# Side-chain swaps in a minibinder against an Actinomycetota pyridoxamine 5'-phosphate oxidase domain protein

The surface covered by the binder combined a stretch of aliphatic and aromatic side chains with a cluster of arginines and a pair of glutamates. It belonged to a pyridoxamine 5'-phosphate oxidase N-terminal domain-containing protein from Actinomycetota, and the 69-residue minibinder lay across it with two helices and an N-terminal loop.

Target sequence: MPMTREEIDTFLAEARLCALATVDERGRPRVRPLWYLWRDGAFWFTTRLEARHTGRDLAVSPRVAVSVASEERPYRAVVAHGHPEVVGKNEELLLAISTRYGQAQGRTWTTQVMEEPDRVVLRMTPQTLISWDYGRDD

Starting binder sequence: HEPVLTLPQAQRMRAQAQAAIAGFQQLLRDGGPGDKEPLTPDDRADIRADIAETRMALAVVERDEALHH

Co-folded model of the target and the binder:
Amino acid sequence: MPMTREEIDTFLAEARLCALATVDERGRPRVRPLWYLWRDGAFWFTTRLEARHTGRDLAVSPRVAVSVASEERPYRAVVAHGHPEVVGKNEELLLAISTRYGQAQGRTWTTQVMEEPDRVVLRMTPQTLISWDYGRDD
Amino acid sequence: HEPVLTLPQAQRMRAQAQAAIAGFQQLLRDGGPGDKEPLTPDDRADIRADIAETRMALAVVERDEALHH
């Protein structure tokens, strides 16, 4: 059964790992676990534009898919597609992402990655968004 | 210092990150089932970077989990 917008916002506001899918220059899909922030109707991520395939894939194919699924009952999932925008290096946004997963260690992580010249924040407003709660009757 | 994750949240993320790392390590060893083309050096470098980033994320989550003791 599809989730309401309020249910989606509540589900994504909880700290979870997402799976982010990109397409490389040969058309191969790549997927990996990633931290995310859900804010202002958008997903926010961080990557390295040059050092990581995630960043390089966006230069050749700017389309991504995001999946967030519960690992506990009731099983729920949100899948979104869109074109991420590069926001640039931004310490406040990096802290907003990282401290969802641990206060002191998230801050330490942010300090370290601020030294990476190609570290950026990405924003993706979903062009499509699908959701399902498997624990409810239709 | 209070944790930002509930204990079950932290435990599930740790397990998910550990499973992802194991899967990437298996891919580096075996190249994946049915794969006829070997991983390129660039592919291997990116898989190693995936492991490293997942370990960094895991360390943050494990630190938060430990605050429940």

All structures described here, and all gains, losses and neutral results, were computed rather than measured. Each step applied one or two swaps to the incumbent, the best design up to that point, and was judged against it.

## Q16Y + T40E

Against the target, the Q16Y + T40E variant was predicted to perform far worse than the starting design. Binder Q16, in helix 1, had rested on target L17, while the loop residue T40 had no stable partner. The variant could not be placed on the target reliably, leaving no new contacts to interpret. A tyrosine ring may have been too bulky at position 16, but neither swap was tested alone. Both were dropped.

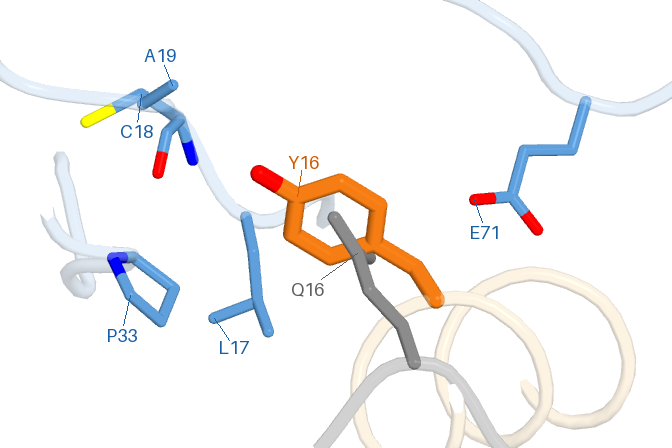
Q16Y near target L17, P33 and E71, with the old side chain in gray, the new one in orange and target residues in blue. Dashes in these pictures mark polar contacts in a single prediction; only those that persist from model to model count as bonds in the text.

## L5V + A20G

L5V + A20G gave a far worse predicted binder. In the starting design, L5 in the N-terminal loop lay against target Y101, and A20 in helix 1 against target P33. No dependable binding arrangement emerged for the variant. Both swaps removed nonpolar surface, and glycine also tends to loosen helices, so either could have been responsible. The starting design remained the incumbent.

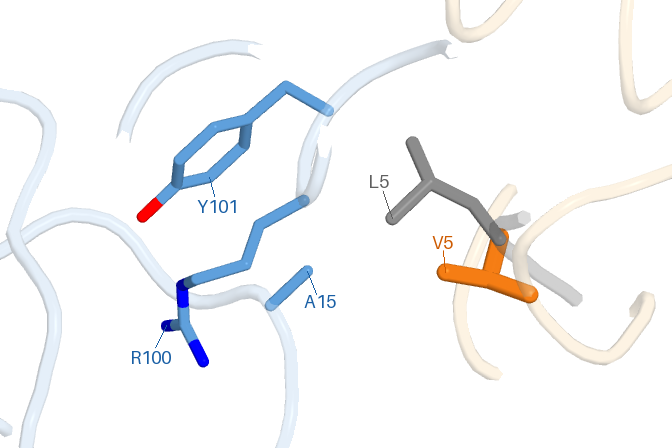
L5V beside target A15, R100 and Y101.

## A57M

In the modelled complex, A57M was a strongly affinity-enhancing change. Alanine at this helix 2 position reached only target W35, whereas methionine extended across target P33, L34 and W35. The long, flexible side chain probably filled space over a nonpolar patch that a methyl group had left open. This variant became the incumbent.

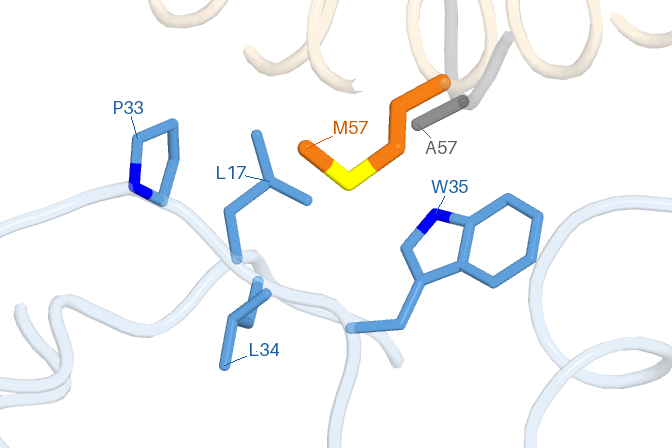
A57M with target L17, P33, L34 and W35.

## G32I + R63A

The predicted outcome of G32I + R63A for target engagement was an improvement. Binder loop position 32 had no lasting target contact with either residue, and position 63 in helix 2 stayed against target Q105. Elsewhere, binder D46 traded its salt bridge with target R52 for bridges with R30 and R56. Binder D50 gained a hydrogen bond to target H53, while binder D42 lost its polar links to target H53 and R56.

Contacts at the swapped positions did not explain the gain, and the credit could not be divided. Both swaps were carried forward.

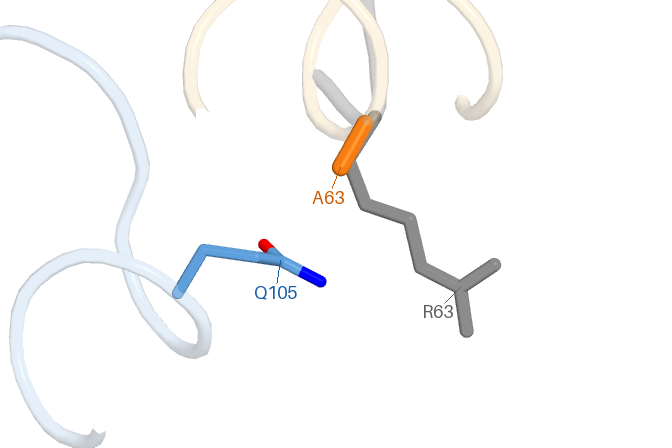
R63A next to target Q105.

## A17F + L27E

The A17F + L27E variant performed better than the incumbent in the predictions. Both positions lay in helix 1. Binder A17 had only grazed target L17, but phenylalanine covered both L17 and P33. Binder L27 had lacked a steady partner, and glutamate there formed a salt bridge with target R30.

Binder I32 and D35 also engaged target R28, binder R12 shifted its salt bridge from target E72 to E71, and binder F24 left target P33. Added nonpolar burial and charge pairing were both plausible contributors, and the pair entered the incumbent together.

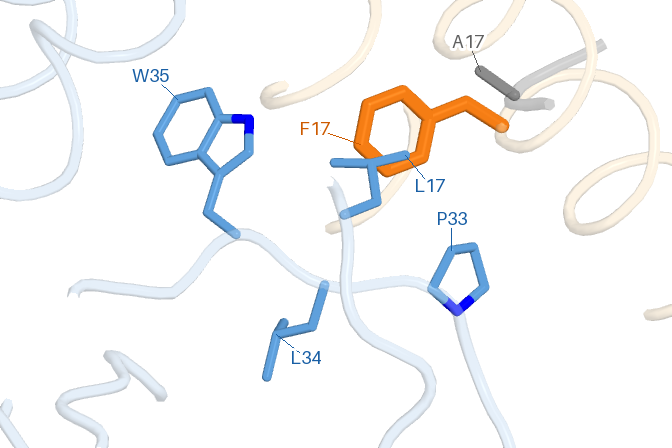
A17F with target L17, P33, L34 and W35.

## M57Q

M57Q produced essentially no change in predicted binding. Glutamine gave up methionine's contact with target L34 but stayed against W35 and hydrogen-bonded to its backbone. Binder V61 also met target Y101. A polar side chain of similar reach could apparently offset lost packing with a hydrogen bond. The incumbent kept M57.

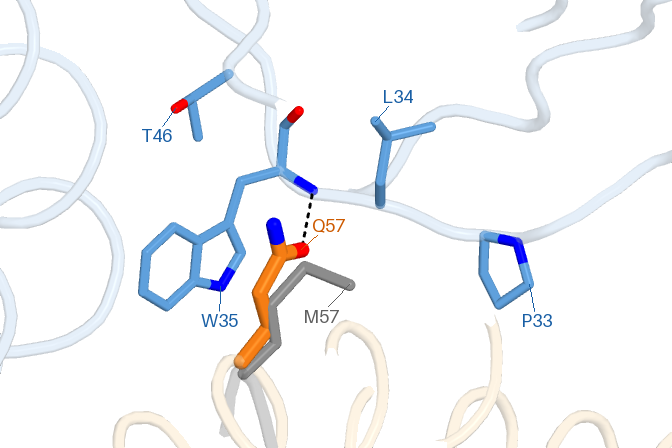
M57Q among target P33, L34, W35 and T46.

## Q16M

For the binder in complex with the target, Q16M was computed to be affinity-neutral. Methionine preserved the contact with target L17 but lost the hydrogen bond that glutamine made to target E71 in the incumbent. That bond may have been worth little, or gains elsewhere, including a salt bridge from binder D46 to target R56, may have balanced it. The swap was not kept.

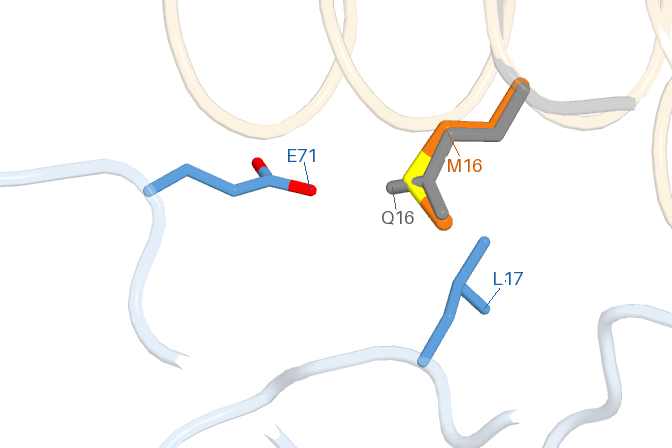
Q16M beside target L17 and E71.

## D64E

The expected effect of D64E on target engagement was negligible. Aspartate, late in helix 2, touched target G102, and the longer glutamate reached Y101 as well. The charge was conserved, and the extra methylene presumably buried too little surface to matter. Binder D64 was retained.

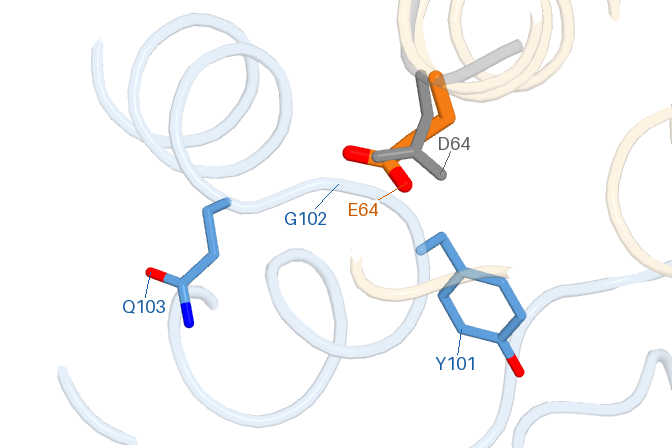
D64E near target Y101, G102 and Q103.

## R12Y

Against the target, the R12Y variant was predicted to perform on par with the incumbent. Tyrosine in this helix 1 position still leaned on target E71 but could not reproduce arginine's salt bridge to it. Binder D46 meanwhile paired with target R56. The ion pair at position 12 seemed dispensable, as surface salt bridges often are, but the swap offered no advantage and was set aside.

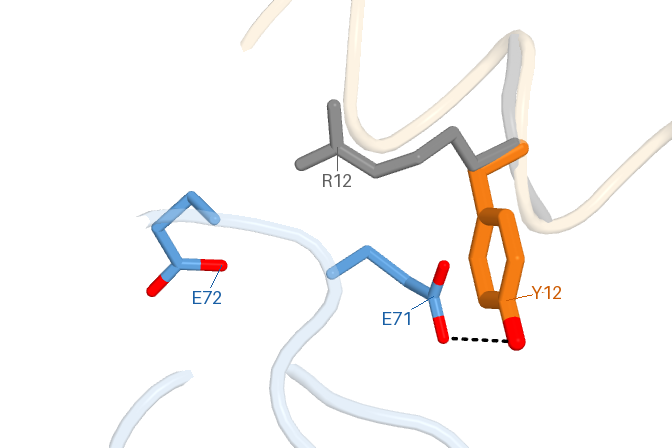
R12Y alongside target E71 and E72.

## V4E

V4E left modelled binding about the same. Valine in the binder's N-terminal loop had contacted target Y101, G102 and Q103, whereas glutamate lay against R100 and G102. No salt bridge with the arginine appeared, and one set of contacts seemed simply to replace another. The incumbent kept V4.

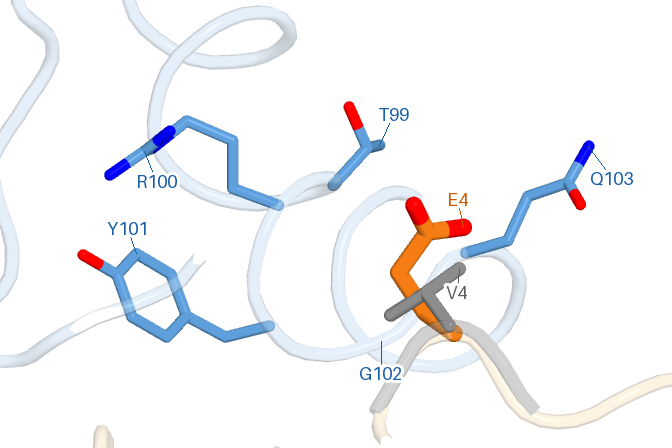
V4E with the target segment from T99 to Q103.

## M56F

M56F was an affinity-neutral change in the computed complex. Methionine in helix 2 had rested on target W109, and phenylalanine added Q112 and V113. Salt bridges also formed from binder R12 to target E72 and from binder D42 to target R56. The contacts did not explain why this broader footprint brought no benefit, and M56 stayed.

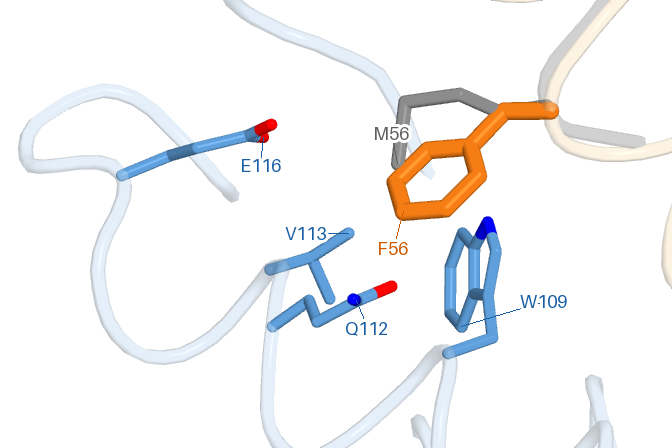
M56F near target W109, Q112, V113 and E116.

## M13L + Q16E

The predicted outcome of M13L + Q16E for target engagement was a loss. Binder M13, in helix 1, had nestled among target A15, R16, L17 and Y101, and leucine no longer reached A15. Glutamate at position 16 stayed on target L17 but replaced the hydrogen bond to E71 with a close approach of two negative charges.

Binder F17 also lost target P33, and binder E27 lost its bridge to target R30. A poorer fit of branched leucine, charge repulsion or both could have caused the decline. Neither swap was kept.

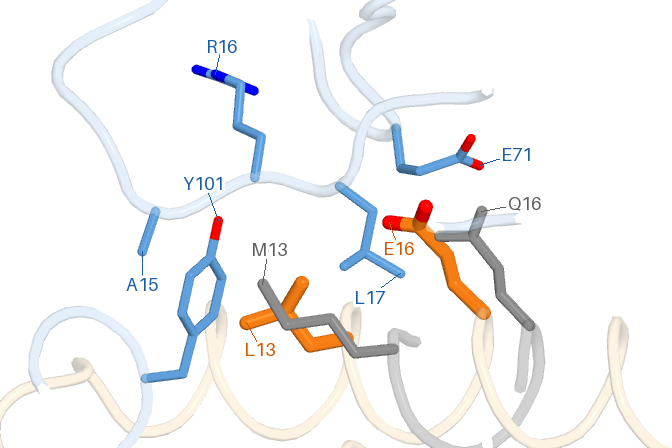
M13L + Q16E with target A15, R16, L17, E71 and Y101.

## V4A + M13P

The V4A + M13P variant was predicted to perform far worse than the incumbent. Alanine at position 4 let go of target Y101, G102 and Q103, and proline at position 13 retained only target L17. Binder L5 also came away from target Y101, and binder R12 and E27 lost their salt bridges.

Proline lacks the backbone amide hydrogen that a helix needs, so distortion of helix 1 was a likely cause, although the smaller side chain at position 4 may have contributed. The incumbent stood.

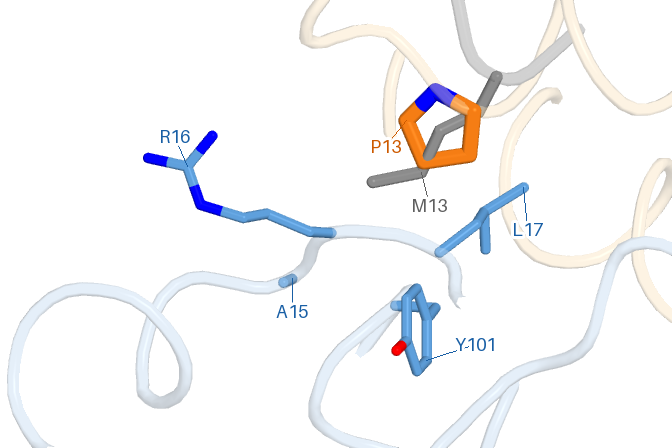
M13P among target A15, R16, L17 and Y101.

## Q16I + D50A

Q16I + D50A made no appreciable difference to predicted binding. Isoleucine lost the hydrogen bond to target E71 but touched P33 in addition to L17. In helix 2, binder D50 had only skimmed target R30 and R32, and alanine settled against target H53. The acid had probably contributed little, though opposing effects of the two swaps could not be excluded. Neither was adopted.

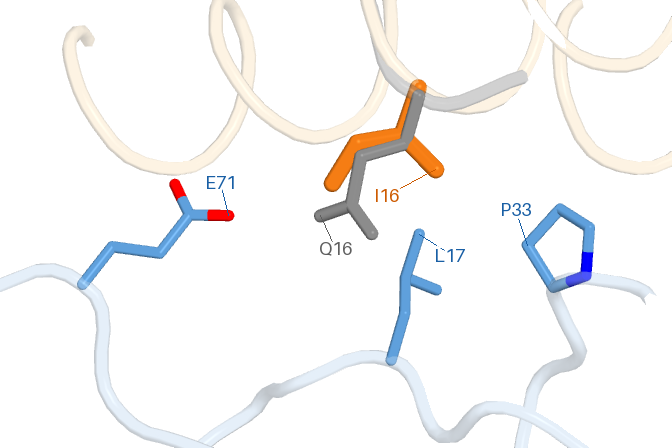
Q16I beside target L17, P33 and E71.

## D50Q

In the modelled complex, D50Q was affinity-neutral. Glutamine made fuller contact with target R32 than aspartate had, and binder V60 picked up target G106. This single swap supported the inference that position 50 did not need a negative charge, despite the nearby arginines. The incumbent kept D50.

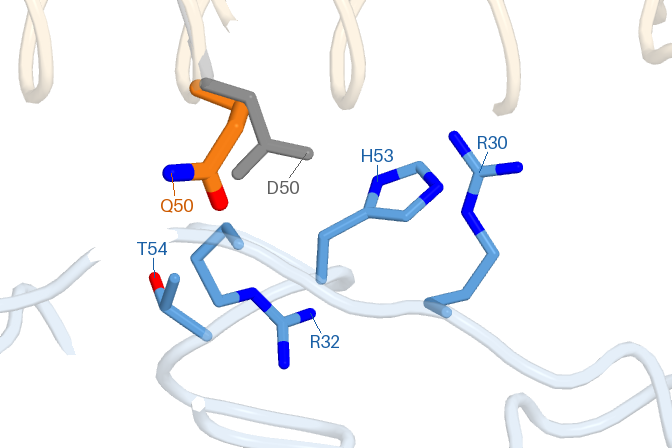
D50Q with target R30, R32, H53 and T54.

## Q16E + D35S

The computed outcome of Q16E + D35S was essentially unchanged engagement. Binder E16 lay against target L17 and P33, again close to the like charge of E71. Serine in the binder's loop gave up aspartate's salt bridge with target R28 and only brushed that residue.

Because glutamate was tolerated here, M13L became the likelier source of the loss seen with M13L + Q16E, although it was never tested alone. The incumbent was unchanged.

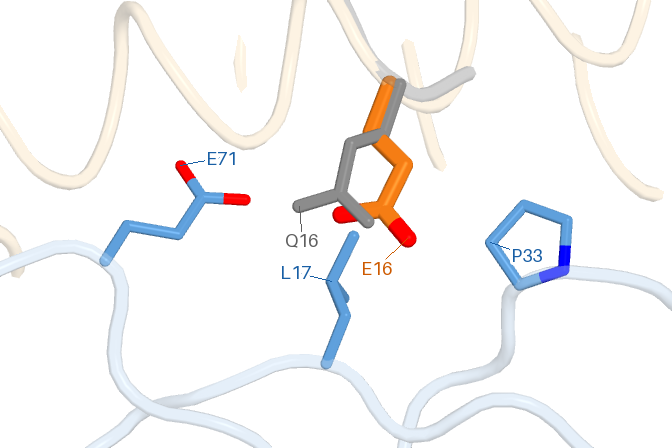
Q16E near target L17, P33 and E71.

## M57V + V61M

Against the target, the M57V + V61M variant was predicted to perform worse than the incumbent. Valine at position 57 held on to target W35 but lost L34. One turn along helix 2, methionine at position 61 lay against target Y101, which valine had scarcely reached.

The loss was consistent with a need for length at position 57, where methionine and glutamine had served and alanine had done poorly. A cost from V61M also remained possible. Both swaps were discarded.

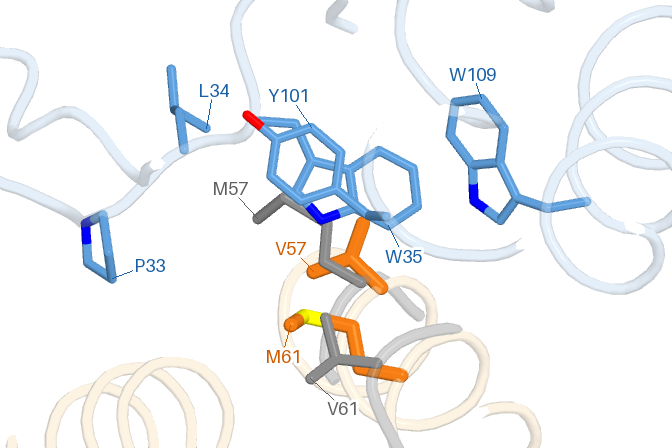
M57V + V61M with target P33, L34, W35, Y101 and W109.

## The final design

The best design overall carried A17F + L27E + G32I + A57M + R63A. It was predicted to bind far better than the starting design, and its interface was modelled with confidence.

Final binder sequence: HEPVLTLPQAQRMRAQFQAAIAGFQQELRDGIPGDKEPLTPDDRADIRADIAETRMMLAVVEADEALHH

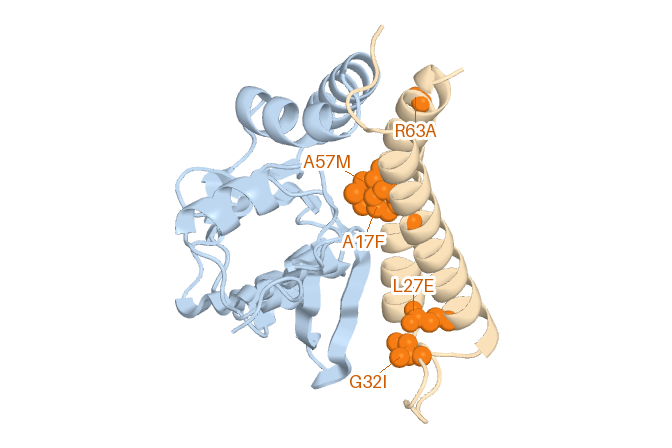
The whole final complex, with the target in pale blue, the binder in pale orange and side chains that differ from the start as orange spheres.

## What the predictions favored

The predictions favored a binder that covered the target's nonpolar surface at L17, P33, L34, W35 and Y101. The clearest preference was for a long side chain at binder position 57, either methionine or glutamine, against target W35. The best design also placed M13 between target A15 and Y101, and F17 over target L17 and P33, with binder L5 and A20 extending that cover. Evidence for those four positions came only from paired swaps.

Acidic binder residues faced the target's arginines, with E27 at target R30, D35 and D43 at target R28, and E53 at target R119. E27 was favored jointly with F17, as was I32 with A63. Binder positions 4, 12, 16, 35, 50, 56 and 64 each accepted at least one alternative, and extra contacts there brought no predicted gain.

The predictions argued against proline in helix 1 and short side chains at position 57. They also disfavored the combinations that trimmed binder L5 and A20, replaced M13 or put tyrosine at position 16.